# Side-chain changes in a minibinder against rhizopine catabolism protein MocC

A tyrosine projecting from a target helix was the landmark of this site on the Pseudomonadota rhizopine catabolism protein MocC, meeting both a strand and a helix of a 74-residue minibinder. Every structure and binding outcome described here was predicted by computation rather than measured.

Target sequence: MAQRWASRINHVHCKDVRADVLADVKNRKTSFLDAVLSGVFTVPGDGCVDYPPIMRLLKAQDYHGWLVVEAEQDPAIAHPLTYARLGYNNLSRLARDAGLI

Starting binder: SPPAVRIEVIIPKPFPGRPPVRLRVDPAAMARDPALYERAFRESVRLLVEEGGMAEEAARRLAARIFATMRSLQ

Predicted starting complex, target first:
Amino acid sequence: MAQRWASRINHVHCKDVRADVLADVKNRKTSFLDAVLSGVFTVPGDGCVDYPPIMRLLKAQDYHGWLVVEAEQDPAIAHPLTYARLGYNNLSRLARDAGLI
Amino acid sequence: SPPAVRIEVIIPKPFPGRPPVRLRVDPAAMARDPALYERAFRESVRLLVEEGGMAEEAARRLAARIFATMRSLQ
């Protein structure tokens, strides 16, 4: 079995960020909790992270572990069911397009 | 056949005072095996209800939307 750095990783936590909110958070040097409440973090595919090259890298490395949909969000603002579905739909599409599934 | 990744969906705080619920999905295996699809669907609903505190109808709707995507991966 060929050893690859990707075969040593069992879980890839897939998160995303909103660019305009991120710029504002960085300028104010807000705390992590304040950043979460500002809505800067989101699910994969809903922000500015360029996922297709990342997925292609995982495919090239023969990754076969877990991709994890995750976002640090305030559930009072970001409805958990809506975002879970959005993140799953986006991530499954991104993974399929890259041949991971 | 090429190796297939699995997907875990974390649903934070579906009910106050409850831990996040983690739904685990193997899209390639479920696409090939209808019985596995059905078991995974029922298990996901059970986790959303029992650990997440969701009403069964809401849990079924969420699981159905996630699992509907599985069928398009074949």

That tyrosine, Y88, lay beside a target strand running from G65 to V69. Strand 1 of the binder paired with this segment through backbone hydrogen bonds from R6, E8 and I10, while binder helix 3 rested along the target helix bearing R85, Y88, N89 and R96. Each round altered the incumbent, the best design so far, and was judged against it.

## Round 1: R6→P and R24→Y

Combining R6→P in strand 1 with R24→Y in strand 2 caused a large predicted loss. Both arginines had touched target W66, and the variant could not be placed reliably. Proline lacks an amide hydrogen and probably disrupted the backbone pairing with target G65 and L67, although the tyrosine may also have contributed.

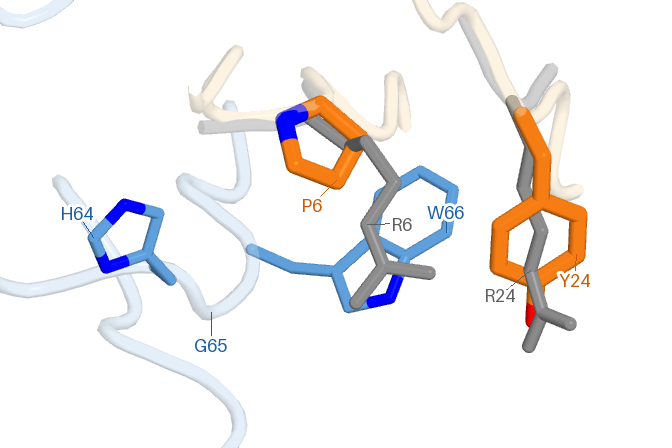
R6→P and R24→Y near target H64, G65 and W66, with old side chains in gray, new ones in orange and target residues in blue. Throughout, dashed lines are the polar contacts of just the one model drawn; a bond that most other predictions lack is treated as absent in the text.

## Round 2: L73→M

L73→M in helix 3 left predicted affinity essentially unchanged, and leucine was retained. Leucine had rested on target R96, whereas methionine also reached S92 and I101. The wider reach brought no evident benefit.

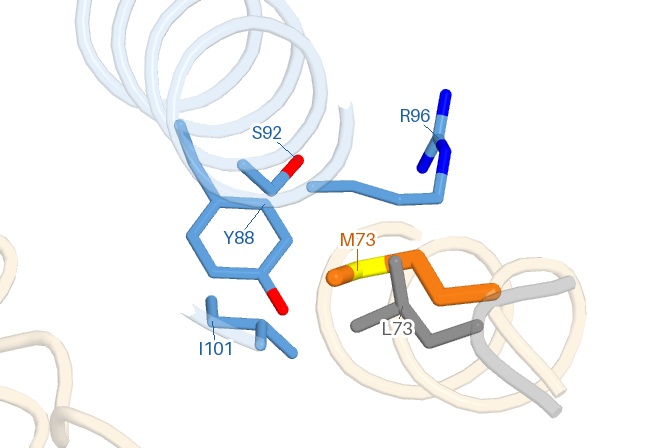
L73→M among target Y88, S92, R96 and I101.

## Round 3: I11→T and S72→L

With I11→T in strand 1 and S72→L in helix 3, predicted affinity decreased sharply. I11 had packed against target P80 and A84, while S72 only grazed R96. No dependable binding mode emerged. A small, polar threonine may suit that nonpolar patch poorly, but the two changes were not separated.

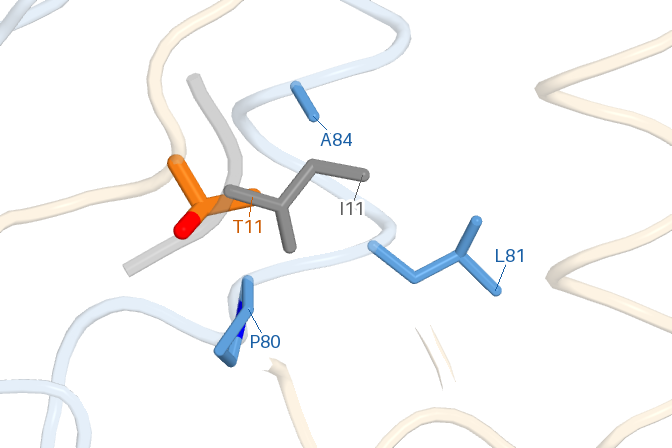
I11→T beside target P80, L81 and A84.

## Round 4: V5→Q and E8→V

The strand 1 changes V5→Q and E8→V produced a large predicted loss and left the binder's placement uncertain. V5 had nestled among target Y63, H64, L67, L100 and I101, and E8 had lain across W66 and V68. Burying a polar glutamine in the largely hydrophobic pocket could be costly, though either change might have been responsible.

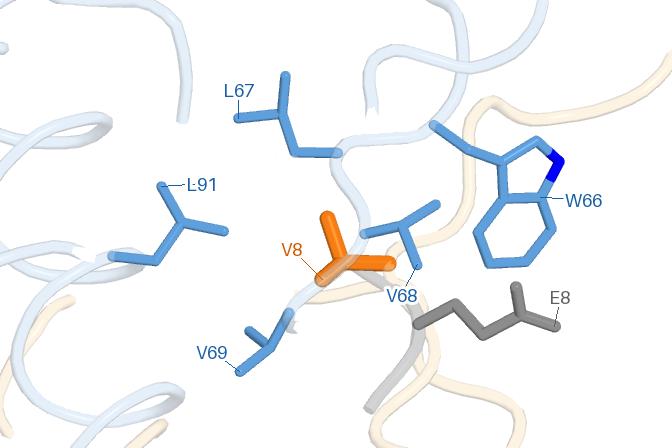
E8→V near target W66, L67, V68 and V69, with the variant laid onto the earlier design's pose.

## Round 5: V5→Y

On its own, V5→Y greatly decreased predicted affinity. No convincing complex was obtained, so the new contacts were unknown. The pocket around target L67 and L100 probably had room for a compact valine but not for an aromatic ring.

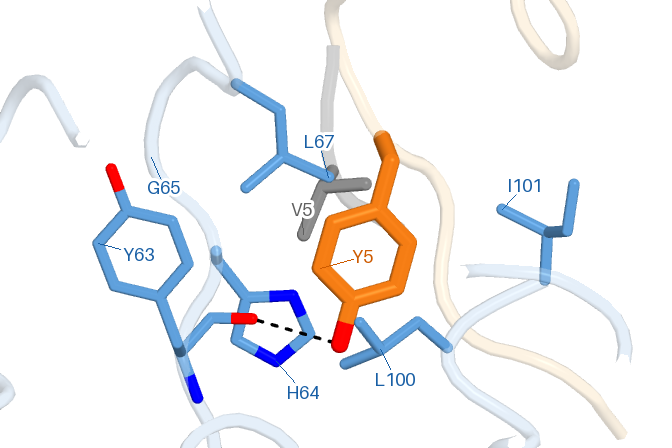
V5→Y surrounded by target Y63, H64, L67, L100 and I101.

## Round 6: I66→M

I66→M in helix 3 gave a predicted gain and was carried forward. Both side chains packed against target Y88, and binder L73 picked up a contact with target R93. Unbranched, flexible methionine may have fitted the ring more comfortably and let the helix settle.

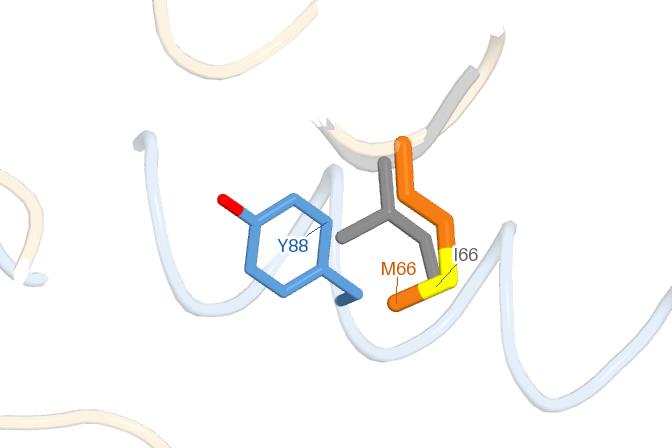
I66→M next to target Y88.

## Round 7: R65→S

Predicted affinity increased with R65→S in helix 3, and this variant became the incumbent. The arginine had pressed against target R85, bringing like charges together, whereas serine scarcely reached it. Relief of that repulsion was the likely benefit. Binder L62 also moved from target L81 to R85, and M66 gained a backbone hydrogen bond to target Y88.

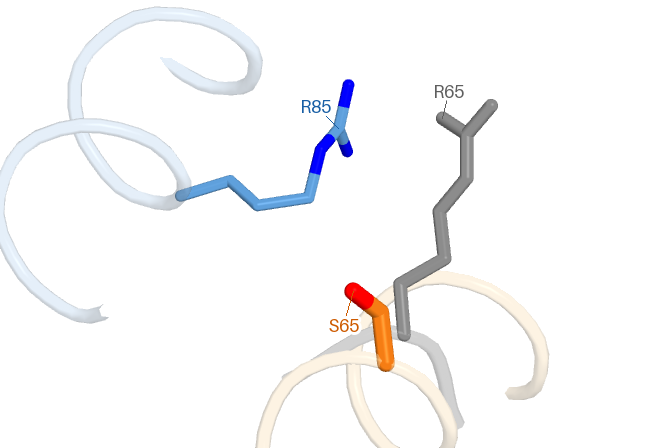
R65→S beside target R85.

## Round 8: S65→D and M66→R

Together, S65→D and M66→R led to a large predicted loss, with no reliable docking arrangement. Aspartate could in principle have complemented target R85, but arginine replaced the methionine on Y88 and returned positive charge to the neighbourhood. That may have outweighed any benefit, although neither change was tested alone.

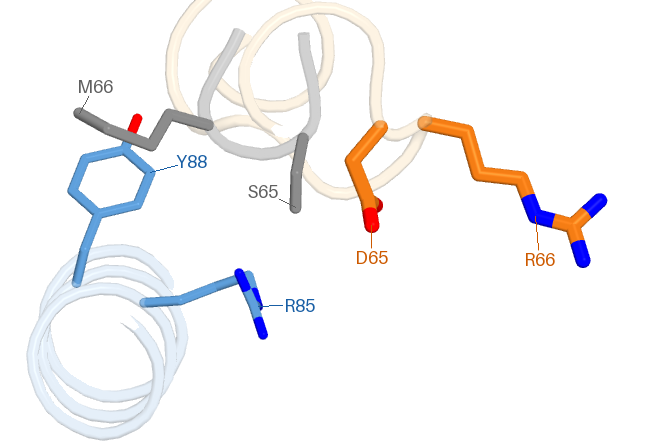
S65→D and M66→R near target R85 and Y88, with the variant superimposed on the earlier design's pose.

## Round 9: R24→H

R24→H made no appreciable difference to predicted affinity and was not adopted. Histidine preserved the packing of strand 2 on target W66, and binder A4 gained a contact with target I101. A small ring apparently served about as well as arginine.

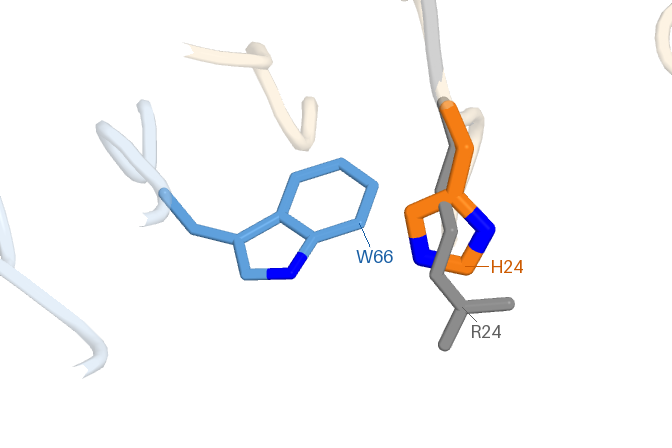
R24→H next to target W66.

## Round 10: T69→V

T69→V in helix 3 resulted in a predicted loss. Valine still touched target Y88 and N89, but lacked the hydroxyl that had hydrogen-bonded to N89. Being similar in size to threonine, it presumably offered too little extra packing to compensate.

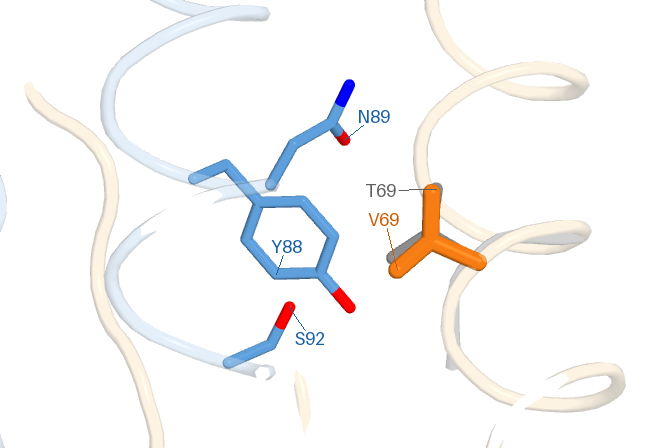
T69→V among target Y88, N89 and S92.

## Round 11: I11→M

After I11→M, predicted affinity decreased steeply. Methionine met the same target residues as isoleucine, P80, L81 and A84, so the contacts did not explain the result. One possibility is that β-branched isoleucine held the end of strand 1 in better shape.

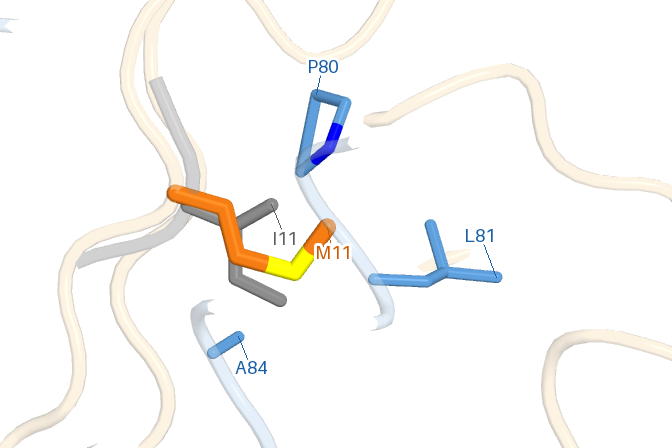
I11→M beside target P80, L81 and A84.

## Round 12: R24→W

R24→W brought a large predicted loss. Arginine had lain against target W66, but with tryptophan the binder found no well-defined position. Since histidine was tolerated and the tyrosine-containing variant was not, large aromatic rings may have been hard to accommodate here.

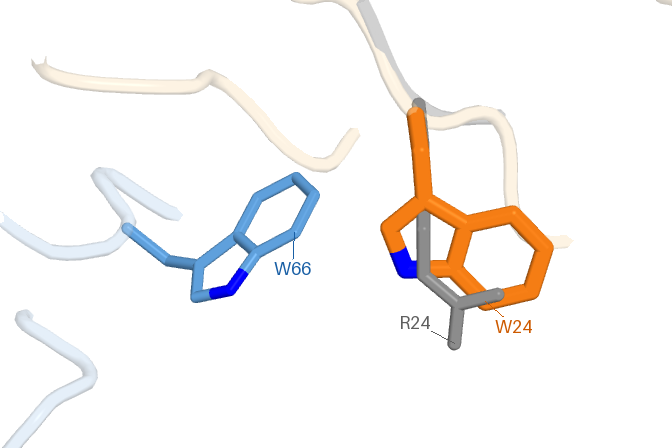
R24→W near target W66.

## Round 13: M66→F and M70→P

Introducing M66→F and M70→P into helix 3 decreased predicted affinity. Phenylalanine kept the interactions with target Y88 and extended to A84 and R85, while proline gave up M70's faint touch on Y88. Between them, binder T69 lost its packing on the target and its hydrogen bond to N89. Proline may have distorted the helix, and the effect of phenylalanine alone remained unknown.

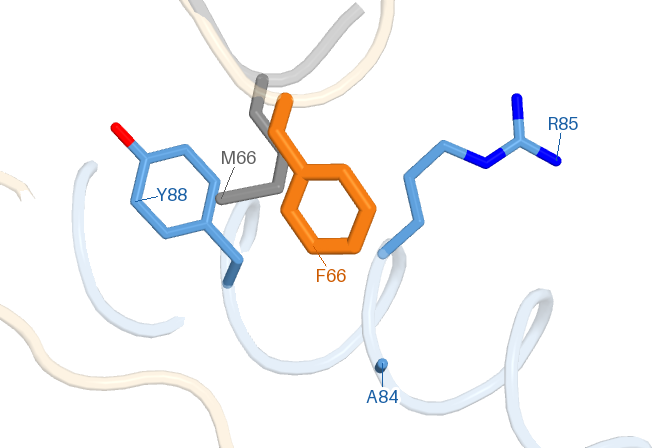
M66→F among target A84, R85 and Y88.

## Round 14: T69→M

T69→M yielded a predicted gain and entered the incumbent. Like valine, methionine forfeited the hydrogen bond to target N89 while packing on Y88 and N89, but it also reached R93. That longer reach plausibly repaid the lost bond. Binder P12 gained a contact with target P80, although it had done so in the valine variant too.

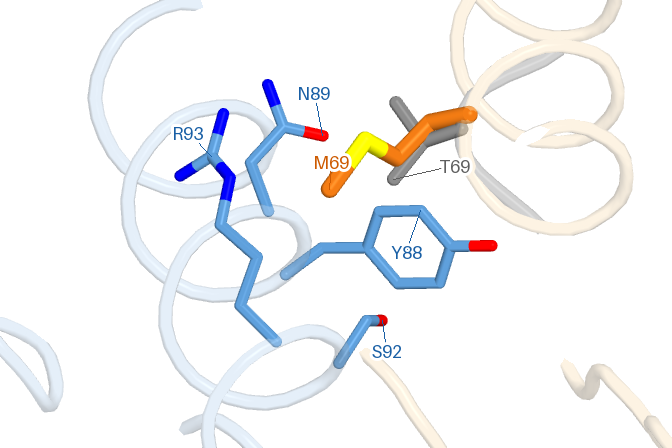
T69→M alongside target Y88, N89, S92 and R93.

## Round 15: A4→S and A31→R

A4→S, in the loop before strand 1, and A31→R, in helix 1, jointly increased predicted affinity, and both were kept. A4 had only brushed target H64 and L100, whereas S4 formed a main-chain hydrogen bond with G65. R31 just reached target I101, where alanine had made no stable contact, and binder S65 gained a hydrogen bond to target R85. Extended strand pairing may have helped, but neither change could be credited alone.

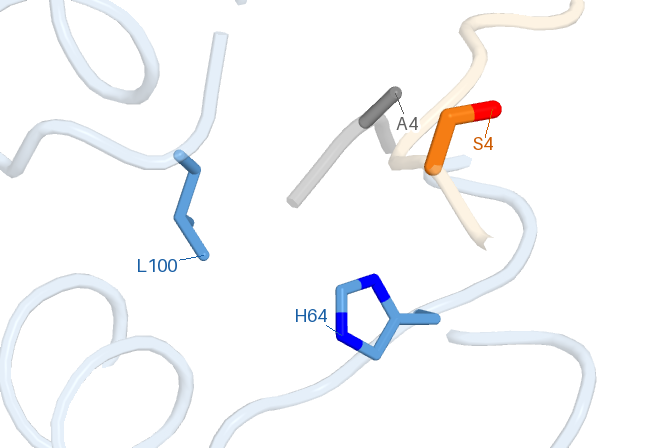
A4→S near target H64 and L100.

## Round 16: E8→I and P14→R

Pairing E8→I with the loop change P14→R gave a large predicted loss. I8 kept the backbone pairing and added target V68 to its W66 contact, and R14 packed on target P75, which proline had only skimmed. However, the binder shifted. Its I7 gained packing and its R22 formed a salt bridge with target E70, but R24, V25 and P27 lost their respective contacts with target W66, Y88 and I101. The rearrangement seemingly cost more than it supplied.

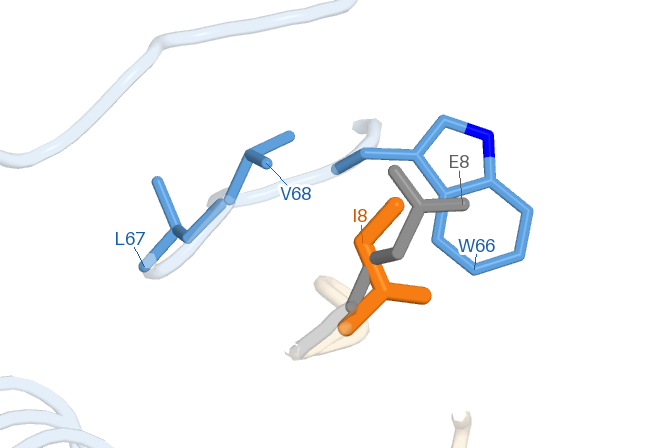
E8→I beside target W66, L67 and V68.

## Round 17: M70→G

Predicted affinity decreased with M70→G. Methionine had by then come to rest on target I101, whereas glycine made no lasting contact and probably destabilized helix 3. Binder S4, S65 and M66 lost their hydrogen bonds to the target. Binder A28 and R31 engaged I101 instead, but R31 also approached the like charge of target R96.

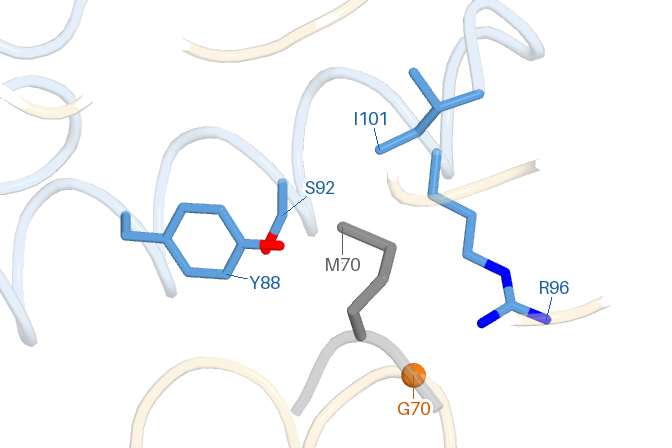
M70→G among target Y88, S92, R96 and I101.

## Round 18: R6→M and E8→Y

R6→M with E8→Y ended in a large predicted loss. Both new residues preserved the strand pairing and the packing on target W66, and tyrosine added V68. Elsewhere, binder V9, P12 and M70 lost touch with target A84, P80 and I101, respectively. This suggested poorer overall seating, without showing which change caused it.

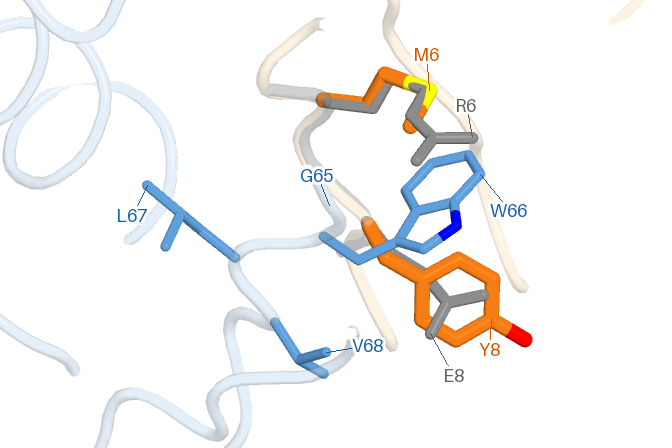
R6→M and E8→Y along target G65, W66, L67 and V68.

## The design with A4→S, A31→R, R65→S, I66→M and T69→M

The incumbent from round 15 was the best design overall, with a confidently modelled interface and a large predicted gain over the start.

Final binder: SPPSVRIEVIIPKPFPGRPPVRLRVDPAAMRRDPALYERAFRESVRLLVEEGGMAEEAARRLAASMFAMMRSLQ

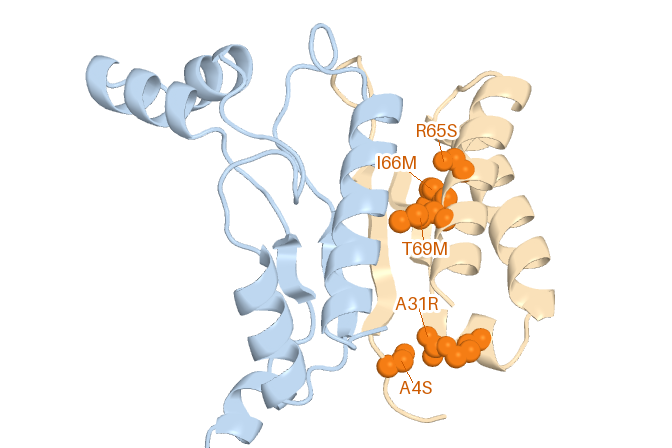
The whole final complex, with the target in pale blue, the binder in pale orange and side chains that differ from the start as orange spheres.

The predictions favored a binder whose backbone at positions 4, 6, 8 and 10 paired with target G65 to V69, with I7 and V9 against target Y88. Compact, branched hydrophobic residues suited both ends of this strand: V5 in the pocket around target L67, and I11 on target P80, L81 and A84. Against target W66, they favored keeping binder R6 and E8, with arginine or histidine at 24. Every variant lacking R6 or E8 fared much worse, although each carried a second change.

On helix 3, the preferred residues were flexible methionines at 66 and 69 against target Y88, methionine at 70, leucine or methionine at 73, and a small, neutral serine at 65 opposite target R85. The predictions argued against positive charge at 65, large aromatic rings at 5 or 24, methionine at 11, valine at 69 and helix-breaking residues at 70.